# A nanobody interface with a Brevibacterium winged helix-turn-helix protein

Target, a winged helix-turn-helix DNA-binding protein from Brevibacterium: MTVASQHADRITMARRDAAEWVHRRGDGITRCTEQMSLLRVLAASVNEQWESDWTTKDLATAIGLSEEAVKHHLDVLGEQHAVYRFAINPDGQPASVPFTLNRFYPQRANVWGREPWLWR

Starting nanobody: QVQLVETGGGLVQAGGSLRLSCAASGNISSIVAMGWFRQAPGKQRELVAAITSDGSTQYADSVKGRFTISRDNTKGSVYLQMNSLKPEDTAVYYCAALVKRSPGLFIDYWGRGTQVTVSS

Structure prediction before any mutation:
């Protein structure tokens, strides 16, 4: 088994788990059809840390919304503590800030208790 | 932009004490939490202590009762009082600040780190 093959398997499992999470938790997070579509697209594209690497422009194209509508929906999902964005000190601006699904929903992440920062 | 500068590291005997300081500068009004991480050689960086803007604190289990985090709200400074130091506390200690840019969007800023060495 290669390192690349182990990586691909872990991503496949993470996407399966994230899709199940949307199925199990999604109705508790939002009743908005467009927000549910965002959750499904993000879940289908996570890495093994439940981070999904999209621009808001590409996400808007993928679900057929304006970029402003996508930004609004992501803000609402952030206020619900369902979707976070964590950036590391950029040299100006980060090229991309991945979206992190809160697998512990409805628990809110404490300060640095989010999975990518607390190596468990 | 936020810049962080740590001071107060050094060499100390087991059972001794050190006080780490971190000065934040730049757009400090957007900081929602400050804290300390540490990294020992060959190990992953771990959260040691954090303090939110509302004064709530969080500690790693291994330092509870020995370390105290505090902040000076007027200066954007955070402090870590480390008592009853053990050789396993030996690490580079990093100051970190968490900035909320918008709902669900957080940016981490990191200092350069300060070495703490505890001899037995």
């Amino acid at each position: 088994m290669t390192v690349a093959s182990q990586h691909a398997d872990r991503i496949t499992m993470a996407r399966r788990d994230a899709a199940e999470w949307v199925h199990r938790r999604g109705d508790g997070i939002t009743r908005c059809t467009e927000q549910m579509s965002l959750l499904r697209v993000l879940a289908a594209s996570v890495n093994e840390q439940w981070e999904s690497d999209w621009t808001t422009k590409d996400l808007a194209t993928a679900i057929g919304l304006s970029e402003e509508a996508v930004k609004h929906h992501l803000d609402v999902l952030g206020e619900q503590h369902a979707v976070y964005r964590f950036a590391i000190n950029p040299d100006g601006q980060p090229a991309s800030v991945p979206f992190t699904l809160n697998r512990f929903y409805p628990q809110r992440a404490n300060v640095w208790g989010r999975e990518p920062w607390l190596w468990r | 932009q936020v810049q962080l500068v740590e001071t107060g590291g050094g060499l100390v005997q087991a059972g001794g004490s050190l006080r780490l300081s971190c000065a934040a500068s730049g757009n400090i009004s957007s900081i929602v939490a400050m804290g300390w991480f540490r990294q020992a050689p060959g190990k992953q960086r771990e959260l040691v202590a954090a303090i939110t803007s509302d004064g709530s604190t969080q500690y790693a289990d291994s330092v509870k009762g020995r370390f105290t985090i505090s902040r000076d709200n007027t200066k954007g400074s955070v402090y870590l009082q480390m008592n009853s130091l053990k050789p396993e506390d030996t690490a580079v200690y990093y100051c970190a600040a968490l900035v909320k840019r918008s709902p669900g969007l957080f940016i981490d800023y990191w200092g350069r780190g300060t070495q703490v060495t505890v001899s037995s």

The nanobody's CDR3 pairs backbone to backbone with the target segment from Arg85 to Asn89, while side chains from the CDRs and framework gather around target Trp112. Numbering is sequential along each chain and follows no antibody scheme.

All structures and effects on binding are estimates from structure prediction, not measurements. Each step mutates the reference, the best nanobody so far, and is compared with it.

## The CDR3 strand and the surroundings of Trp112

Step 1 combines M34L in CDR1 with F106D in CDR3. Met34 grazes target Trp112, while Phe106 packs against target Tyr84 and Phe86 and forms backbone hydrogen bonds with Arg85 and Ala87. With these mutations, the binder is expected to bind less tightly. No reliable pose emerges. A carboxylate is probably a poor partner for the aromatic patch, although M34L may contribute.

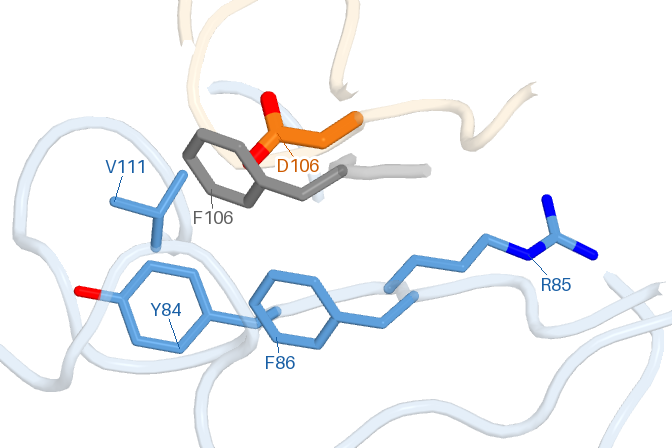
F106D near target Tyr84, Arg85, Phe86 and Val111, with the old side chain gray, the new one orange and target residues blue. Dashes in these pictures mark polar contacts in a single prediction; the description keeps to bonds found in a majority of the models.

Step 2 introduces A50E in CDR2, where the alanine rests against target Trp112. Relative to the reference, the mutation is predicted to weaken the association. The variant cannot be placed with confidence, plausibly because glutamate brings bulk and charge to a close nonpolar contact.

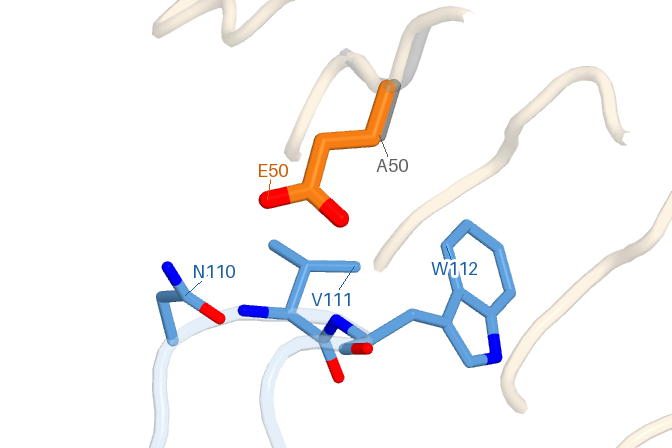
A50E, overlaid on the earlier pose, with target Asn110, Val111 and Trp112.

Step 3 makes G35F in CDR1 and R101D and P103K in CDR3. Gly35 lies at the edge of target Trp112, Arg101 has no persistent partner, and Pro103 packs against target Asp75 and Glu79. The variant's predicted binding underperforms the reference. Its pose is uncertain. Phenylalanine could crowd Trp112, or losing proline could loosen the loop, but these effects cannot be separated.

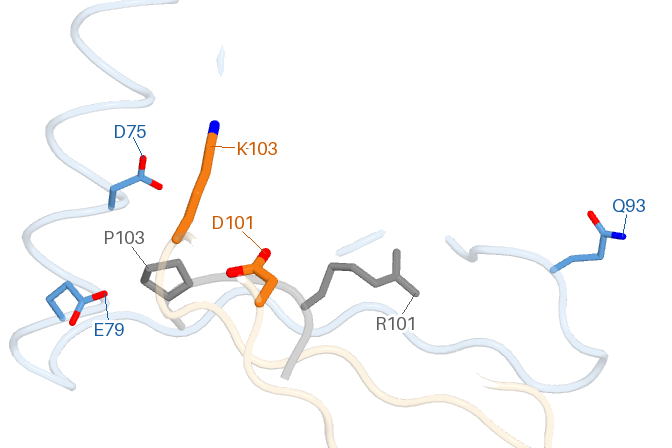
P103K and R101D with target Asp75, Glu79 and Gln93.

Step 4 pairs I107V with D108T in CDR3. Ile107 packs against target Ala87. Asp108 pairs with the backbone of target Ala87 and Asn89, and both touches and hydrogen-bonds to Trp112. Against the target, the variant is predicted to perform better than the reference, and it becomes the new reference. The contacts are unchanged. Threonine may help by favoring a strand conformation and removing charge beside the indole ring, though neither mutation is tested alone.

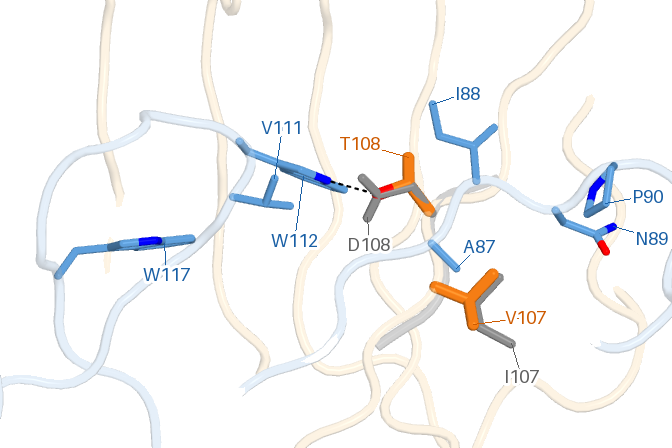
D108T and I107V with target Ala87 through Pro90, Val111 and Trp112.

## CDR2 and the CDR3 side chains

Step 5 combines Q58D in CDR2 with V107I. Gln58 now only brushes target Trp117, and Val107 packs against target Ala87. When introduced into this binder, the pair has little predicted effect on binding, and the reference stands. Asp58 contacts target Trp117 and forms a salt bridge with Arg114, while Ile107 also reaches target Pro90. An exposed salt bridge may barely repay the cost of displacing water.

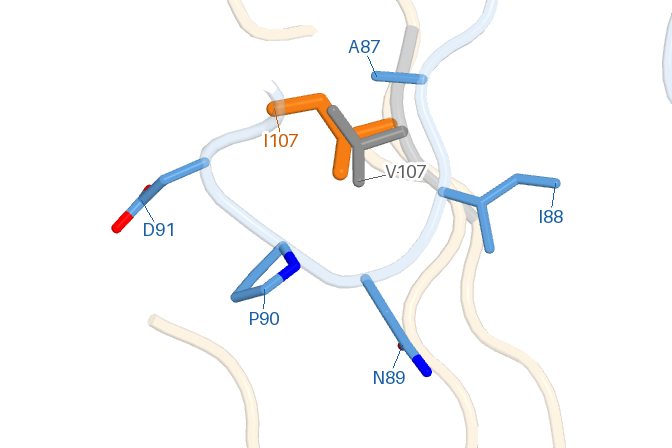
V107I with target Ala87, Ile88, Asn89, Pro90 and Asp91.

Step 6 tests Q58E alone, replacing the same glutamine at the edge of target Trp117. With Q58E, the binder is expected to bind about as tightly, so the mutation is not kept. The glutamate merely grazes target Asn110, consistent with a peripheral position.

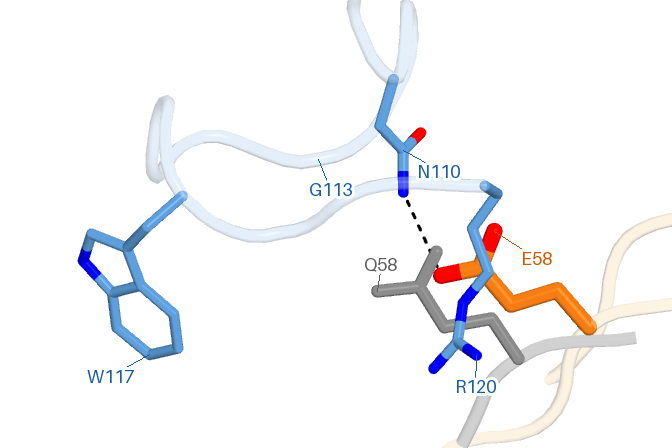
Q58E with target Asn110, Gly113, Trp117 and Arg120.

Step 7 introduces L105Y in CDR3, where the leucine packs against target Arg85. Relative to the reference, L105Y strengthens the predicted association and is carried forward. Tyr105 keeps the same partner. Its ring probably gives the arginine a broader surface to lie on, and may allow a cation–π interaction.

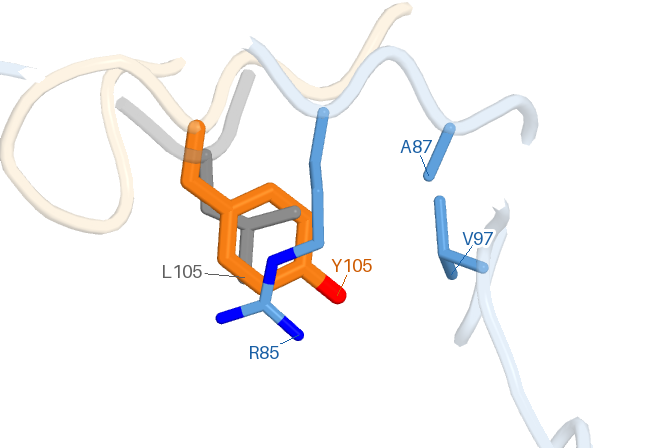
L105Y with target Arg85, Ala87 and Val97.

Step 8 makes Y105W, T108Y and Y109T. Tyr105 lies on target Arg85, Thr108 joins the backbone pairing and contacts target Trp112, and Tyr109 packs against target Asn89 and Pro90. The variant's predicted binding falls far below that of the reference. No dependable pose is found. A tyrosine at 108 may be too large to sit beside Trp112, but either accompanying mutation could also be responsible.

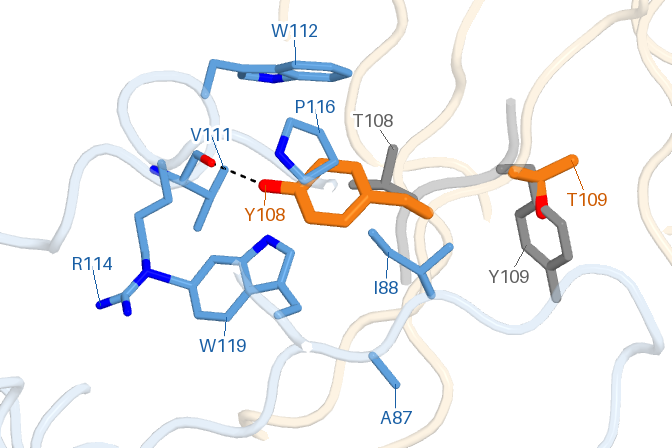
T108Y and Y109T with target Ala87, Ile88, Val111, Trp112, Pro116 and Trp119.

Step 9 combines V32I in CDR1 with Q58E. Val32 has no steady contact, and Gln58 skims target Arg114 and Trp117. Against the target, the variant is expected to perform better than the reference, and both mutations are retained. The contacts do not explain the gain: Ile32 finds no lasting partner, Glu58 only skims Arg114, and nanobody Tyr109 loses target Asn89. Because Q58E was neutral earlier, V32I is the likelier contributor, though it is never tested alone.

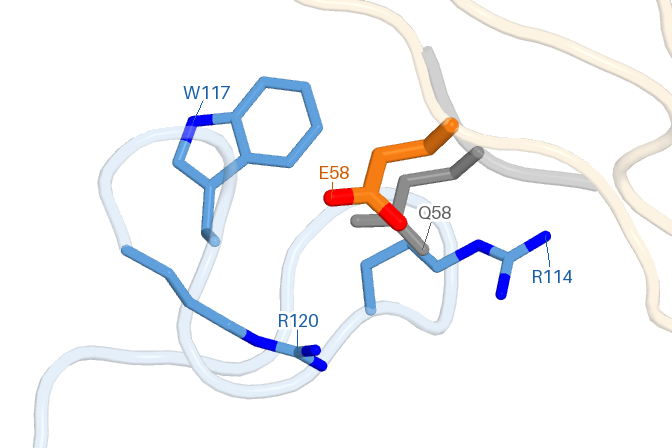
Q58E with target Arg114, Trp117 and Arg120.

## The CDR3 loop and its base

Step 10 pairs L98A with G104N. Leu98 packs against target Val111 and Trp112, and Gly104 forms a backbone hydrogen bond with target Arg85. In this binder, the pair leaves predicted binding about the same and is not adopted. Ala98 keeps the leucine's partners. Asn104 preserves the backbone bond, touches target Leu74 and hydrogen-bonds to Asp75 and Arg85. Elsewhere, nanobody Ile32 reaches target Val111, while Thr108 loses its hydrogen bond to Trp112. Gains and losses may cancel.

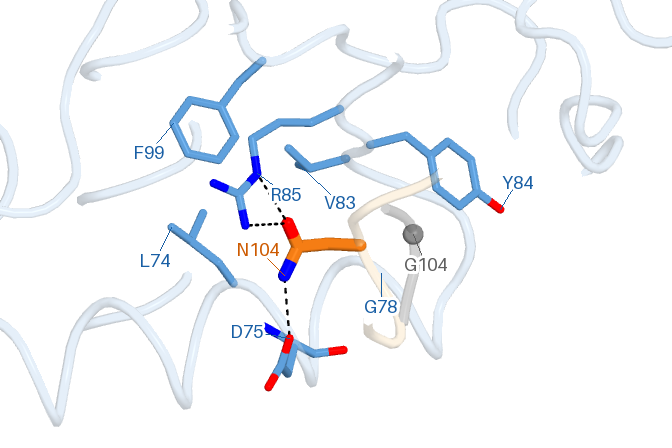
G104N with target Leu74, Asp75, Gly78, Tyr84 and Arg85.

Step 11 introduces A97L at the base of CDR3, where the alanine has only marginal contact with target Trp112. With A97L, the binder is expected to bind far less tightly. No trustworthy pose results. This position usually faces into the nanobody, so leucine may disturb the packing that supports CDR3.

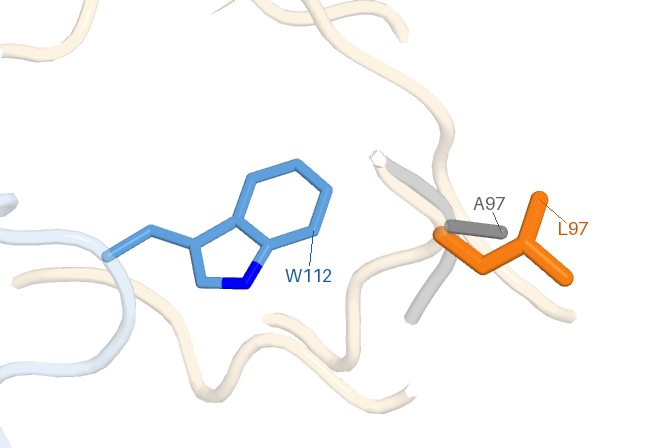
A97L, overlaid on the earlier pose, with target Trp112.

Step 12 combines A96Y with T108F. Ala96 and Thr108 both pack against target Trp112, and the threonine also hydrogen-bonds to it. Relative to the reference, the pair is predicted to weaken the association. The pose shifts: both new rings meet target Pro116, and Phe108 also meets Trp119. The backbone pairing survives, but nanobody positions 37, 96 and 108 all lose Trp112. The larger side chains probably fill the space the tryptophan occupied.

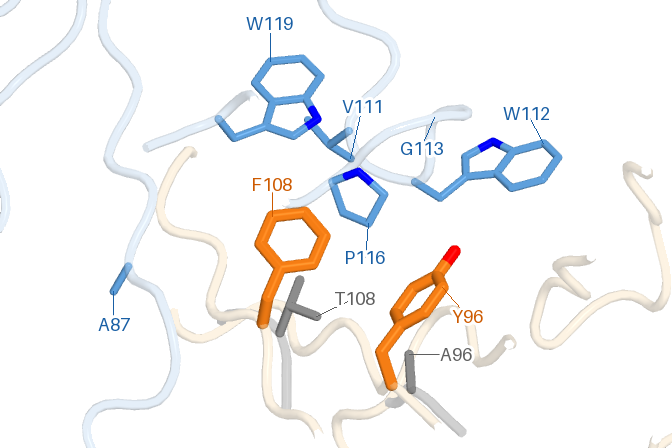
T108F and A96Y with target Ala87, Val111, Trp112, Pro116 and Trp119.

Step 13 makes A33G in CDR1, with F106H and T108S. Ala33 and Thr108 contact target Trp112, and Phe106 lies against target Tyr84 and Phe86. The variant's modelled binding underperforms the reference by a wide margin. Gly33 scarcely reaches Trp112, and His106 and Ser108 retain only their backbone hydrogen bonds. Each mutation removes nonpolar surface, which suggests that strand pairing needs side-chain packing to support it.

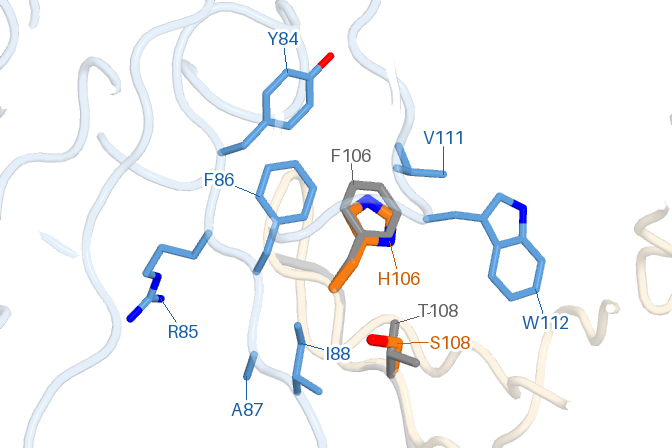
F106H and T108S with target Tyr84 through Ile88, Val111 and Trp112.

## The rim and the Tyr84–Phe86 patch

Step 14 pairs Y59D in CDR2 with R101M in CDR3. Tyr59 brushes target Arg114, and Arg101 brushes target Pro90. Against the target, the variant is predicted to perform on par with the reference, which is retained. Asp59 still only brushes Arg114, and Met101 has no stable contact. Although some contacts change elsewhere, both positions appear to contribute little.

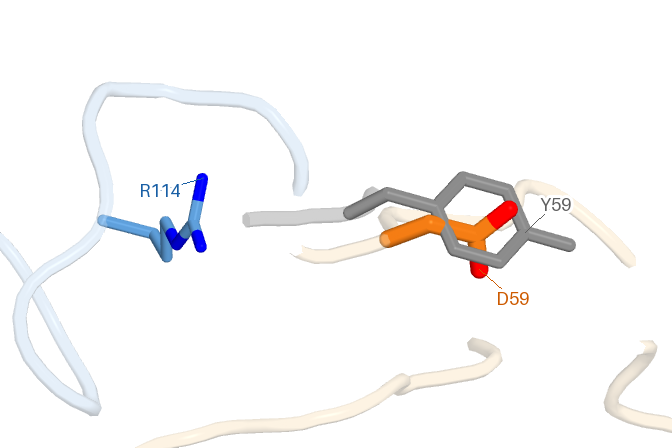
Y59D with target Arg114.

Step 15 combines T52L in CDR2 with L98A and V107I. On the target, Thr52 packs against Leu118, Leu98 against Val111 and Trp112, and Val107 against Ala87 and Pro90. When introduced into this binder, the mutations improve predicted binding, and the variant becomes the reference. The pose shifts. Leu52 has no steady partner, Ala98 keeps Val111 and Trp112, and Ile107 keeps only Ala87. Nanobody Ile32 and Phe106 now pack against target Val111, and nanobody Arg45 gains a backbone-mediated hydrogen bond to target Arg114, while Thr108 loses its hydrogen bond to Trp112. The smaller Ala98 may let its neighbors close around Val111. However, L98A and V107I each appeared in a neutral pair earlier, so the gain can only be assigned to the combination.

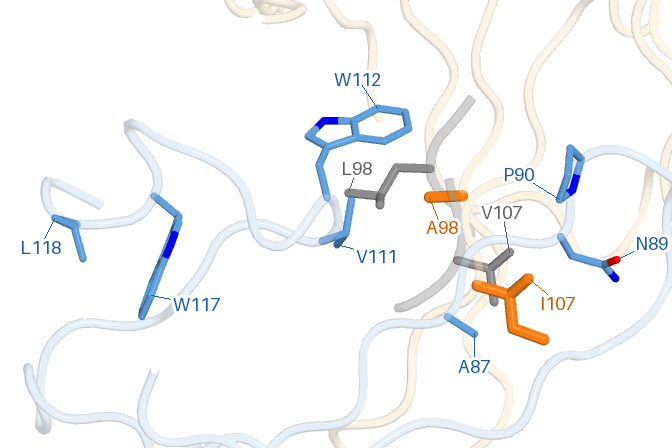
L98A and V107I with target Ala87, Pro90, Val111, Trp112 and Leu118.

Step 16 pairs G104N with F106Y. Gly104 bonds to the backbone of target Arg85, and Phe106 packs against target Tyr84, Phe86 and Val111. With these mutations, the binder is expected to bind less tightly. Asn104 again hydrogen-bonds to target Asp75 and Arg85, and Tyr106 keeps the phenylalanine's partners, but nanobody Arg45 loses its bond to target Arg114. The contacts give no clear cause. The added hydroxyl may suit the nonpolar patch poorly, though a cost from G104N cannot be excluded.

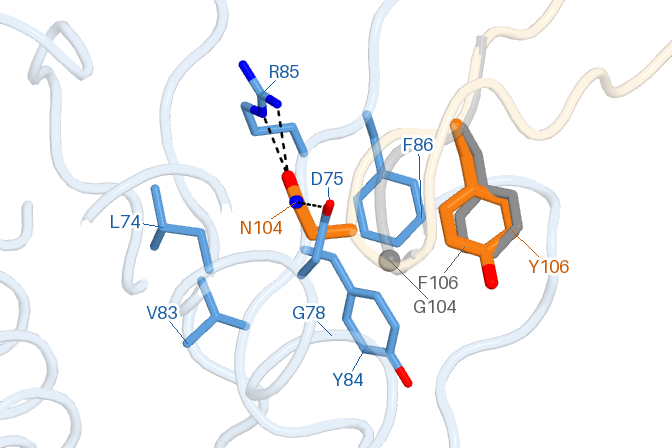
F106Y and G104N with target Leu74, Asp75, Tyr84, Arg85 and Phe86.

Step 17 combines I32V with F106V. Both original residues touch target Val111, and Phe106 also covers Tyr84 and Phe86. Relative to the reference, the pair greatly weakens the predicted association. Val32 loses its contact, and Val106 keeps the backbone pairing but packs only against Phe86. The shorter side chains probably leave this hydrophobic surface underfilled.

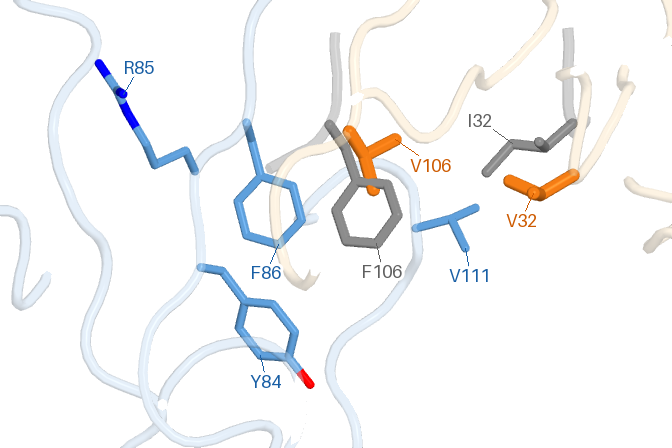
F106V and I32V with target Tyr84, Arg85, Phe86 and Val111.

## The complex as a whole

The best design is the step 15 variant: QVQLVETGGGLVQAGGSLRLSCAASGNISSIIAMGWFRQAPGKQRELVAAILSDGSTEYADSVKGRFTISRDNTKGSVYLQMNSLKPEDTAVYYCAAAVKRSPGYFITYWGRGTQVTVSS

It carries V32I, T52L, Q58E, L98A, L105Y and D108T, with position 107 restored to isoleucine. Its predicted binding is far better than that of the starting nanobody, and its interface is modelled with confidence.

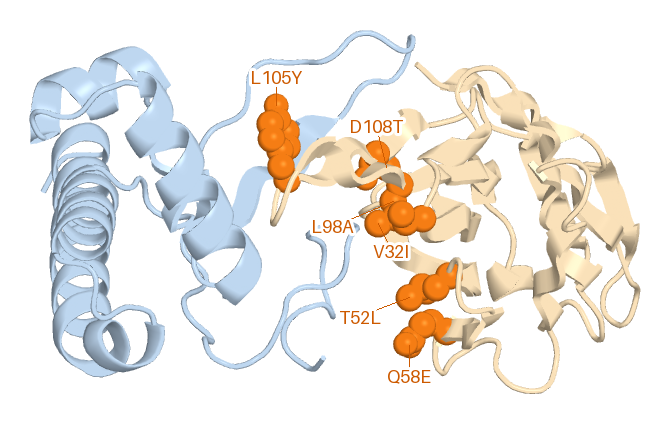
The final complex, with the target pale blue, the nanobody pale orange and side chains that differ from the start as orange spheres.

The predictions favor a CDR3 strand, nanobody residues 104 to 108, paired with the backbone of target Arg85, Ala87 and Asn89. Along it, they favor tyrosine at 105 against Arg85, valine or isoleucine at 107 against Ala87, and phenylalanine at 106 against Tyr84, Phe86 and Val111. Every variant replacing Phe106 fares worse, although each carries another mutation.

Target Trp112 appears to need a close, largely nonpolar enclosure, supplied by nanobody Ala33, Phe37, Ala50, Ala96, Ala98 and Thr108, with Ile32 against neighboring Val111. The predictions disfavor glutamate at 50 and leucine at 97 and, less directly, aromatic rings at 35, 96 or 108 and the trimming of 33 or 108. Acidic residues at 58 and 59 are tolerated, and Glu58 forms a salt bridge with target Arg120 in the final model, but polar contacts at the rim show no clear benefit of their own.